Scientist: The target is a CSD domain-containing protein: MAKGTVKWFNPTKGYGFIQPSNGGKDVFVHISAVEKAGLSTLNEGQSVEYEEVANRGKTSAENLKV

The starting nanobody, numbered sequentially along its chain, is: EVQLVESGGGVVQPGGSLRLSCAASGFTMRGEIMYWYRQAAGIERELIARIVSPSSIGYVDSVKGRFTISRDNSENTMYLQMNSLRAEDTGLYYCAKLDYEGGSDAYDIWGQGTLVTVSS

The two are predicted to dock like this:
Amino acid sequence: MAKGTVKWFNPTKGYGFIQPSNGGKDVFVHISAVEKAGLSTLNEGQSVEYEEVANRGKTSAENLKV
Amino acid sequence: EVQLVESGGGVVQPGGSLRLSCAASGFTMRGEIMYWYRQAAGIERELIARIVSPSSIGYVDSVKGRFTISRDNSENTMYLQMNSLRAEDTGLYYCAKLDYEGGSDAYDIWGQGTLVTVSS
């Protein structure tokens, strides 16, 4: 699992971005992944573990653990 | 090319119902974040509903209990069932798709809108 810091998350729009701890491009996170982790939102600066999942050329964070 | 085409708008009496459709082409809706917005004259577009999946749906308070967003992935079409319509629901209704390229930048892709008029 990768580690990162929540850059921002908008629960109304249903998405946000995670900044990876080891650098690189920010990783998109759907609200559906947040809800599967038992959360309603993520907070700016929050530490998170996640898996990067590629689907149809798009990468997103899944299997979140806080 | 991504296209979104709204339909189903019209003129209804207060308390009436309408079902809006958003037909998508150029992408597959499954797994995408889709929105309904509305815009009354002289006001900025207002997000009213969001869908990611059947278990990940959100509404603003002003439409909760009256509007239902849904999606038929086999038809690549999103719907908005609007019940108990009020005069303040009058406006141009847009569907939108979130678009991003794997960075901090994301933006909505919009349809042309469908007009809903609620008047007695």
């Amino acid at each position: 699992m990768a580690k990162g810091t929540v850059k921002w998350f908008n629960p109304t729009k249903g998405y946000g971005f995670i900044q990876p701890s080891n650098g690189g491009k920010d990783v998109f996170v759907h609200i559906s992944a947040v809800e599967k982790a038992g959360l309603s939102t993520l907070n700016e600066g929050q530490s998170v573990e996640y898996e990067e999942v590629a689907n149809r050329g798009k990468t997103s964070a899944e299997n979140l653990k806080v | 090319e991504v296209q979104l085409v709204e339909s189903g708008g019209g003129v209804v009496q207060p308390g009436g119902s309408l079902r809006l459709s958003c037909a998508a082409s150029g992408f597959t809706m499954r797994g995408e974040i889709m929105y309904w917005y509305r815009q009354a004259a002289g006001i900025e577009r207002e997000l009213i509903a969001r869908i990611v999946s059947p278990s990940s749906i959100g509404y603003v308070d002003s439409v909760k209990g009256r509007f239902t967003i849904s999606r038929d992935n086999s038809e690549n079409t999103m719907y908005l069932q609007m019940n108990s319509l009020r005069a303040e629901d009058t406006g141009l209704y847009y569907c939108a798709k979130l678009d991003y390229e794997g960075g901090s930048d994301a933006y909505d892709i919009w349809g042309q809108g469908t007009l809903v008029t609620v008047s007695s």

Colleague: All structures and outcomes here are computed, so experiments might show something different.

Scientist: After G103T, does the binder attach better than before?

Colleague: No, it is predicted to attach about as before, so the parent sequence stays. At this CDR3 position, glycine and threonine both only graze the target's Phe17 and Asp26, while the binder's Ala106 loses contact with that phenylalanine.

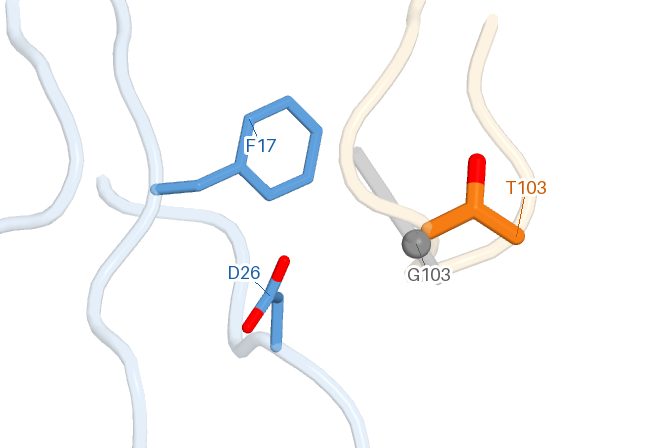
G103T beside target Phe17 and Asp26, with the old side chain gray, the new one orange and target residues blue. Here and below, any dashes link polar atoms that lie close in one sampled model; the text goes by what most predictions agree on, which may be fewer bonds.

Scientist: Do Y100Q, G103S and D108Y together weaken or strengthen binding?

Colleague: They strengthen predicted binding, giving a new parent sequence. In CDR3, Gln100 keeps tyrosine's contacts with target Phe28 and Lys58, adding hydrogen bonds to Lys58 and the Thr59 backbone. The binder's Ser103 pairs backbone to backbone with target Phe28 and bonds to Thr59. These gains plausibly outweigh losing the salt bridge from binder Asp108 to target Lys13, though no change is isolated.

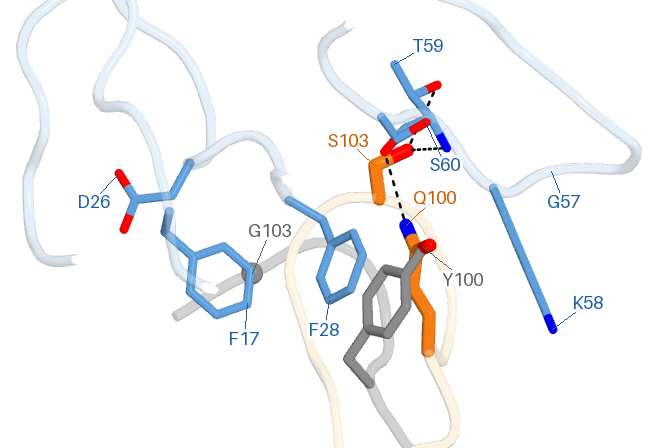
Y100Q and G103S near target Phe28, Lys58 and Thr59.

Scientist: Estimate whether Y35V, L98M, S103D and S104G improve, impair or maintain binding.

Colleague: They likely impair it greatly and are dropped. No reliable pose emerges to explain why. In the parent sequence, Tyr35 holds target Lys13, Leu98 meets target Tyr15 and Phe28, and Ser104 touches target Asp26, which an aspartate at binder position 103 might repel.

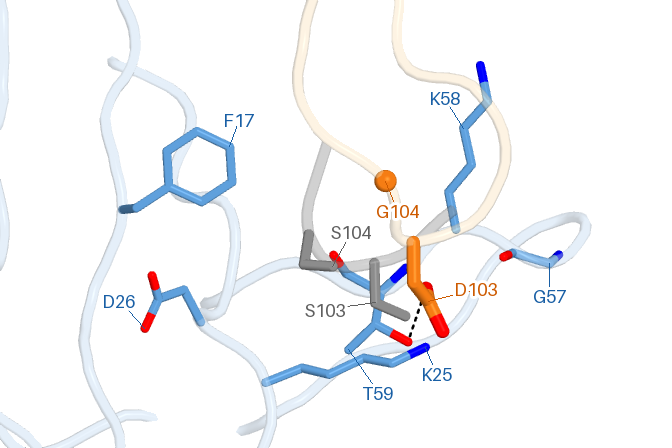
S103D and S104G near target Lys25, Asp26 and Thr59.

Scientist: Explain what A106V does to binding.

Colleague: It enhances modelled binding and joins the parent sequence. Alanine in CDR3 rests against target Tyr15 and Phe28, and valine also reaches Phe17. Its extra methyl groups probably cover this aromatic patch better, although neighbouring hydrogen bonds also rearrange.

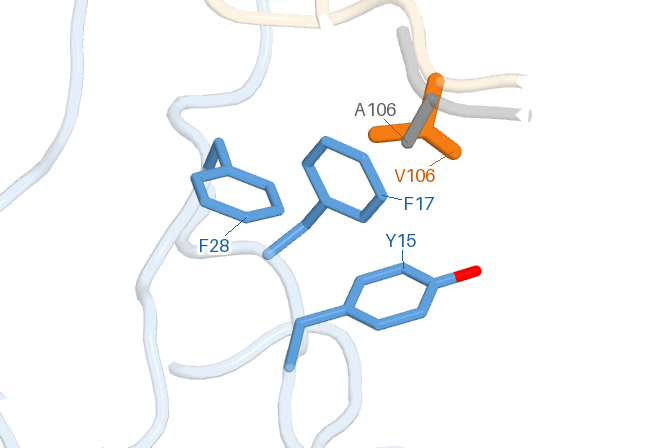
A106V beside target Tyr15, Phe17 and Phe28.

Scientist: Is Y35W affinity-enhancing, affinity-reducing or neutral?

Colleague: Affinity-reducing in the prediction, so Tyr35 stays in CDR1. Tryptophan keeps both the packing against target Lys13 and the hydrogen bond to its backbone, and even adds contact with target Tyr15. The contacts don't explain the decline.

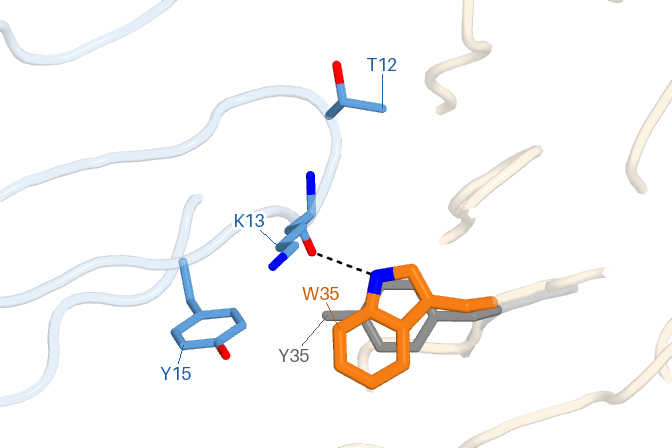
Y35W beside target Thr12, Lys13 and Tyr15.

Scientist: Does the binder attach better after R50Y?

Colleague: No, it is expected to attach far less well, with no dependable pose. Arg50, which stays in CDR2, hydrogen-bonds to the backbone of target Pro11 and Thr12 and lies against Lys13 and Gly14. Tyrosine presumably cannot replace arginine's flexible reach and multiple hydrogen-bond donors.

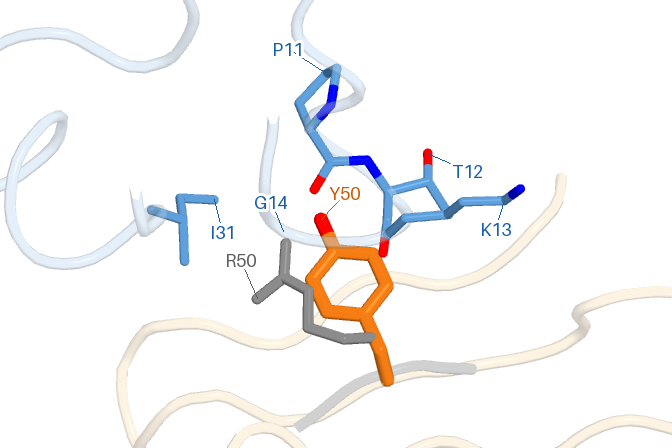
R50Y laid onto the parent sequence's pose, near target Pro11, Thr12 and Lys13.

Scientist: Do I33Y, L98A and S104D weaken or strengthen binding?

Colleague: They sharply weaken predicted binding and are discarded. The binder's placement is uncertain. Alanine may leave a gap where Leu98 covers target Tyr15 and Phe28, but the step also alters the residues touching target His30 and Asp26, so the cause is unresolved.

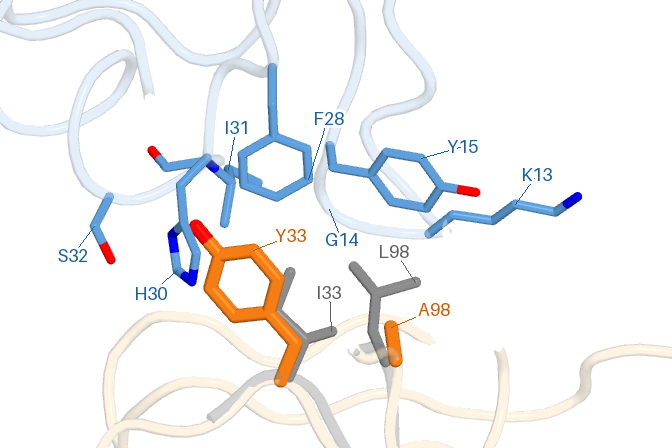
I33Y and L98A overlaid on the earlier pose, near target Tyr15, Phe28 and His30.

Scientist: What is your estimate for S56M, L98I, G102E and S103G?

Colleague: They likely impair binding severely, so none is kept. Met56 trades a hydrogen bond to target Glu35 for packing, and Ile98 keeps leucine's partners. Glu102 loses glycine's backbone bonds to target Gly57 and Thr59, while Gly103 loses serine's bonds to target Asp26 and Phe28. This unfastening of CDR3 is a plausible cause.

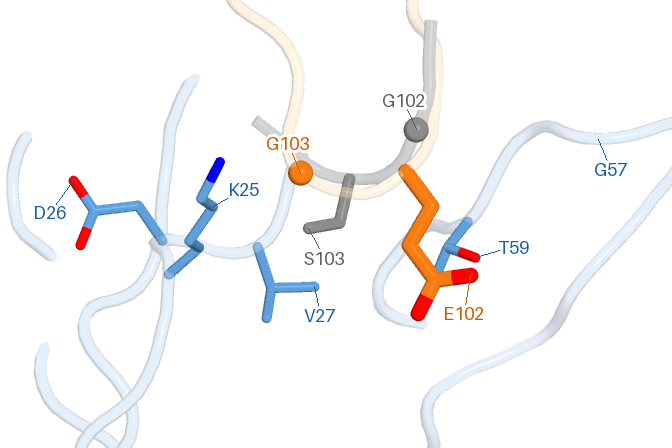
S103G and G102E near target Asp26, Gly57 and Thr59.

Scientist: What does G58A do to binding?

Colleague: It enhances computed binding and enters the parent sequence. Glycine at this CDR2 position has no stable partner, whereas alanine rests on target Thr12. The methyl group seems to fill a small space, though binder Arg50 loses contact with target Gly14.

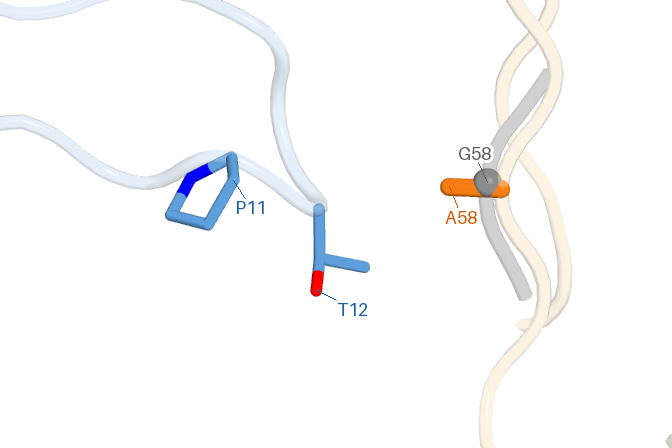
G58A beside target Pro11 and Thr12.

Scientist: Classify the variant with K97S, L98F and S103I.

Colleague: Strongly affinity-reducing by prediction, so the parent sequence stands. There is no trustworthy pose. Removing binder Lys97 should ease repulsion from target Lys58, but phenylalanine may crowd the aromatic patch, and isoleucine lacks the hydroxyl that Ser103 offers the target's Asp26 backbone.

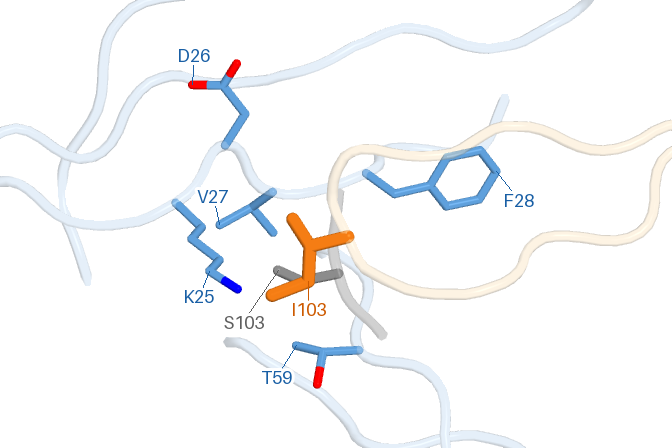
S103I near target Asp26, Phe28 and Thr59.

Scientist: With I33Q, Y35W, R50D and S103W, is attachment better?

Colleague: No, predicted attachment is far poorer, with no clear pose, and all are dropped. Y35W is already unfavorable alone. Aspartate cannot donate Arg50's hydrogen bonds, tryptophan may not fit Ser103's site, and glutamine puts a polar group near target His30. Any could contribute.

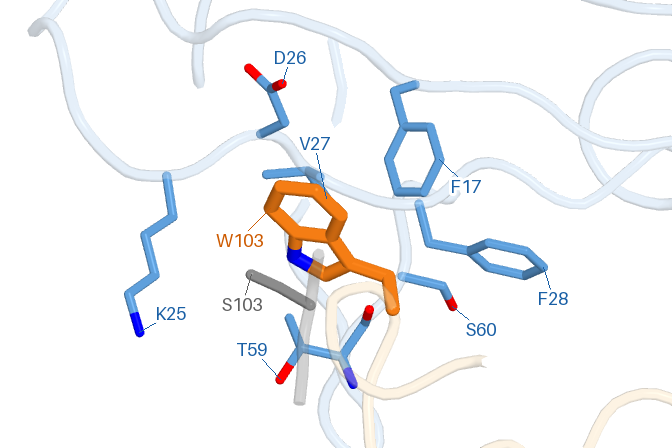
S103W laid onto the earlier pose, near target Asp26, Phe28 and Thr59.

Scientist: Do D99T, G102V and Y108F strengthen binding or weaken it?

Colleague: They greatly weaken modelled binding and are not kept. Thr99 loses aspartate's salt bridge to target Lys58. Val102 touches target Gly57 but gives up glycine's backbone bonds, and neighbouring Ser103 loses its bonds to target Asp26 and Phe28. Binder position 108 remains marginal. The loop may need glycine's flexibility, though the lost charge could also matter.

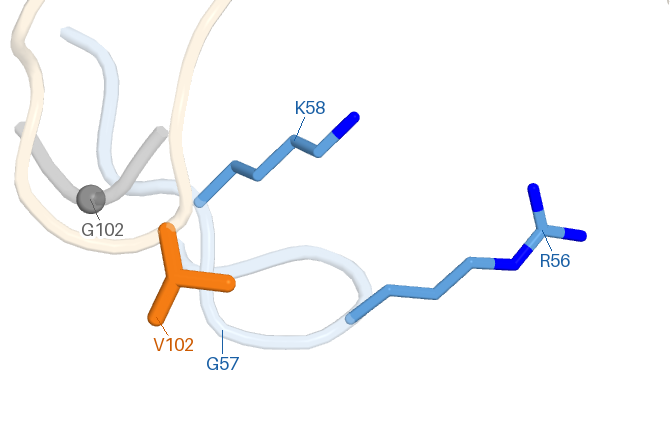
G102V beside target Arg56, Gly57 and Lys58.

Scientist: Would A58L, Q100Y, S103G and V106A improve, impair or maintain binding?

Colleague: They likely impair it heavily, leaving the parent sequence in place. Leu58 still touches target Thr12, but binder Arg50 loses its bond to target Pro11. The other changes restore starting residues, removing Gln100's bond to target Thr59 and the contacts of Ser103 and Val106 with target Phe28. That probably undoes earlier gains.

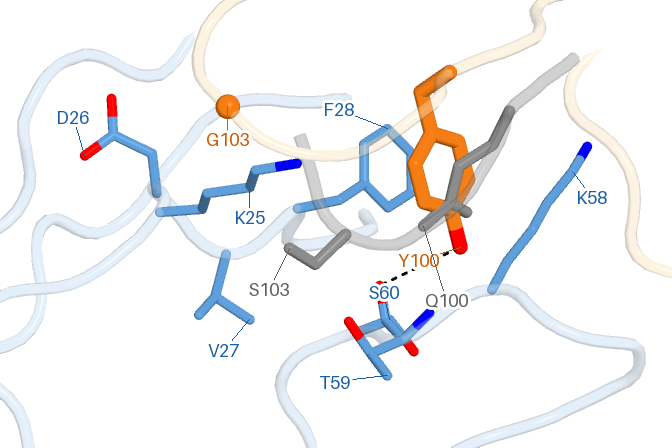
Q100Y and S103G near target Asp26, Phe28, Lys58 and Thr59.

Scientist: Explain the effect of R50Y, S56T and D99L.

Colleague: They badly impair predicted binding and are set aside. No pose is reliable. R50Y alone does similar damage, so it could suffice. Leucine also cannot form Asp99's salt bridge with target Lys58, and threonine's effect on the bond to target Glu35 is unknown.

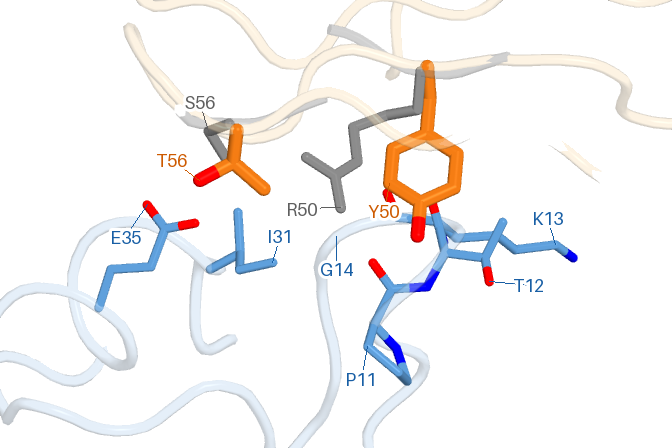
R50Y and S56T overlaid on the earlier pose, near target Pro11, Thr12 and Glu35.

Scientist: How would you classify R50Y with D99K and E101G?

Colleague: As strongly affinity-reducing in the prediction, without a settled pose, so it is dropped. Beyond losing Arg50, the binder would present a positive Lys99 to the target's positive Lys58. Its Glu101 only brushes target Gly57, leaving little direct contact to lose there.

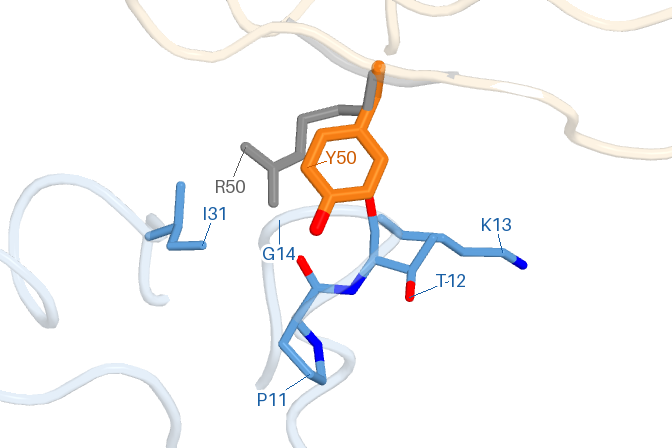
R50Y placed on the earlier pose, near target Pro11, Thr12 and Gly14.

Scientist: Does the binder attach better after R50S, S56N, A58L and G102T?

Colleague: No, it is expected to attach much less well, and the parent sequence stays. The pose is uncertain, but serine looks too short to make Arg50's bonds, and threonine may disturb Gly102's backbone pairing with target Gly57 and Thr59.

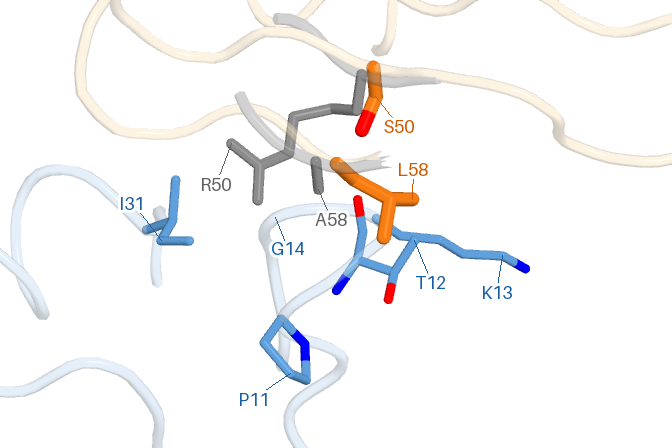
R50S and A58L laid onto the earlier pose, near target Pro11, Thr12 and Lys13.

Scientist: Do V52I, S104D, D105R and Y107H weaken or strengthen binding?

Colleague: They strengthen predicted binding and are carried forward. Ile52 in CDR2 keeps valine's contact with target His30. In CDR3, Asp104 keeps contact with target Asp26 and adds Lys25, whose positive charge may suit it. Arg105 gains only a glancing contact with target Phe17, and binder position 107 still has no steady partner. Meanwhile, Ser56 loses its bond to target Glu35, and Val106 its contact with target Phe17. No single change can take the credit.

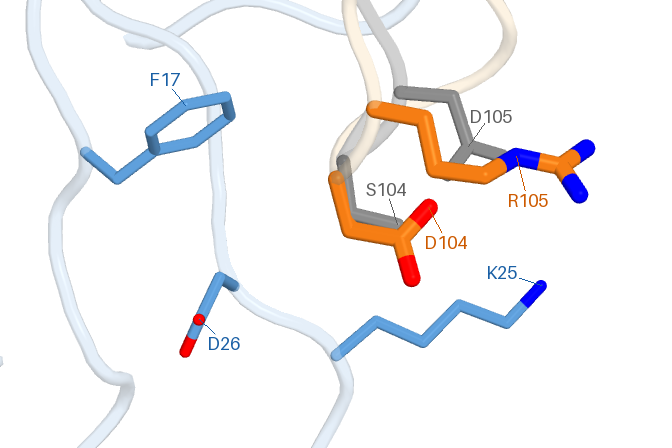
S104D and D105R near target Phe17, Lys25 and Asp26.

Scientist: Which design comes out best overall?

Colleague: That one, which has a confidently modelled interface and is predicted to bind far better than the start. It carries V52I, G58A, Y100Q, G103S, S104D, D105R, A106V, Y107H and D108Y: EVQLVESGGGVVQPGGSLRLSCAASGFTMRGEIMYWYRQAAGIERELIARIISPSSIAYVDSVKGRFTISRDNSENTMYLQMNSLRAEDTGLYYCAKLDQEGSDRVHYIWGQGTLVTVSS

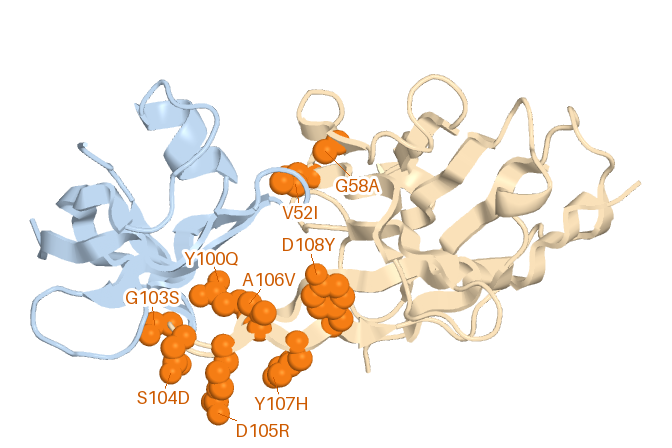
The final complex, with the target pale blue, the binder pale orange and side chains differing from the start as orange spheres.

Scientist: What does this target want from a binder?

Colleague: The predictions favor moderately sized aliphatic side chains against its rings: Leu98 and Val106 on target Tyr15 and Phe28, and Ile33 and Ile52 on target His30. They also favor hydrogen bonds to its backbone. In CDR3, polar Gln100, flexible Gly102 and small Ser103 together engage target Asp26, Phe28 and Thr59, with acidic Asp104 beside target Lys25. The binder's Arg50 and Tyr35 hold the target loop from Pro11 to Lys13, helped by compact Ala58.

They disfavor tryptophan at binder position 35 and tyrosine at 50. Every variant replacing Arg50, Leu98, Asp99, Gly102 or Ser103 fares far worse, so those are best preserved, although most of that evidence comes from combined changes.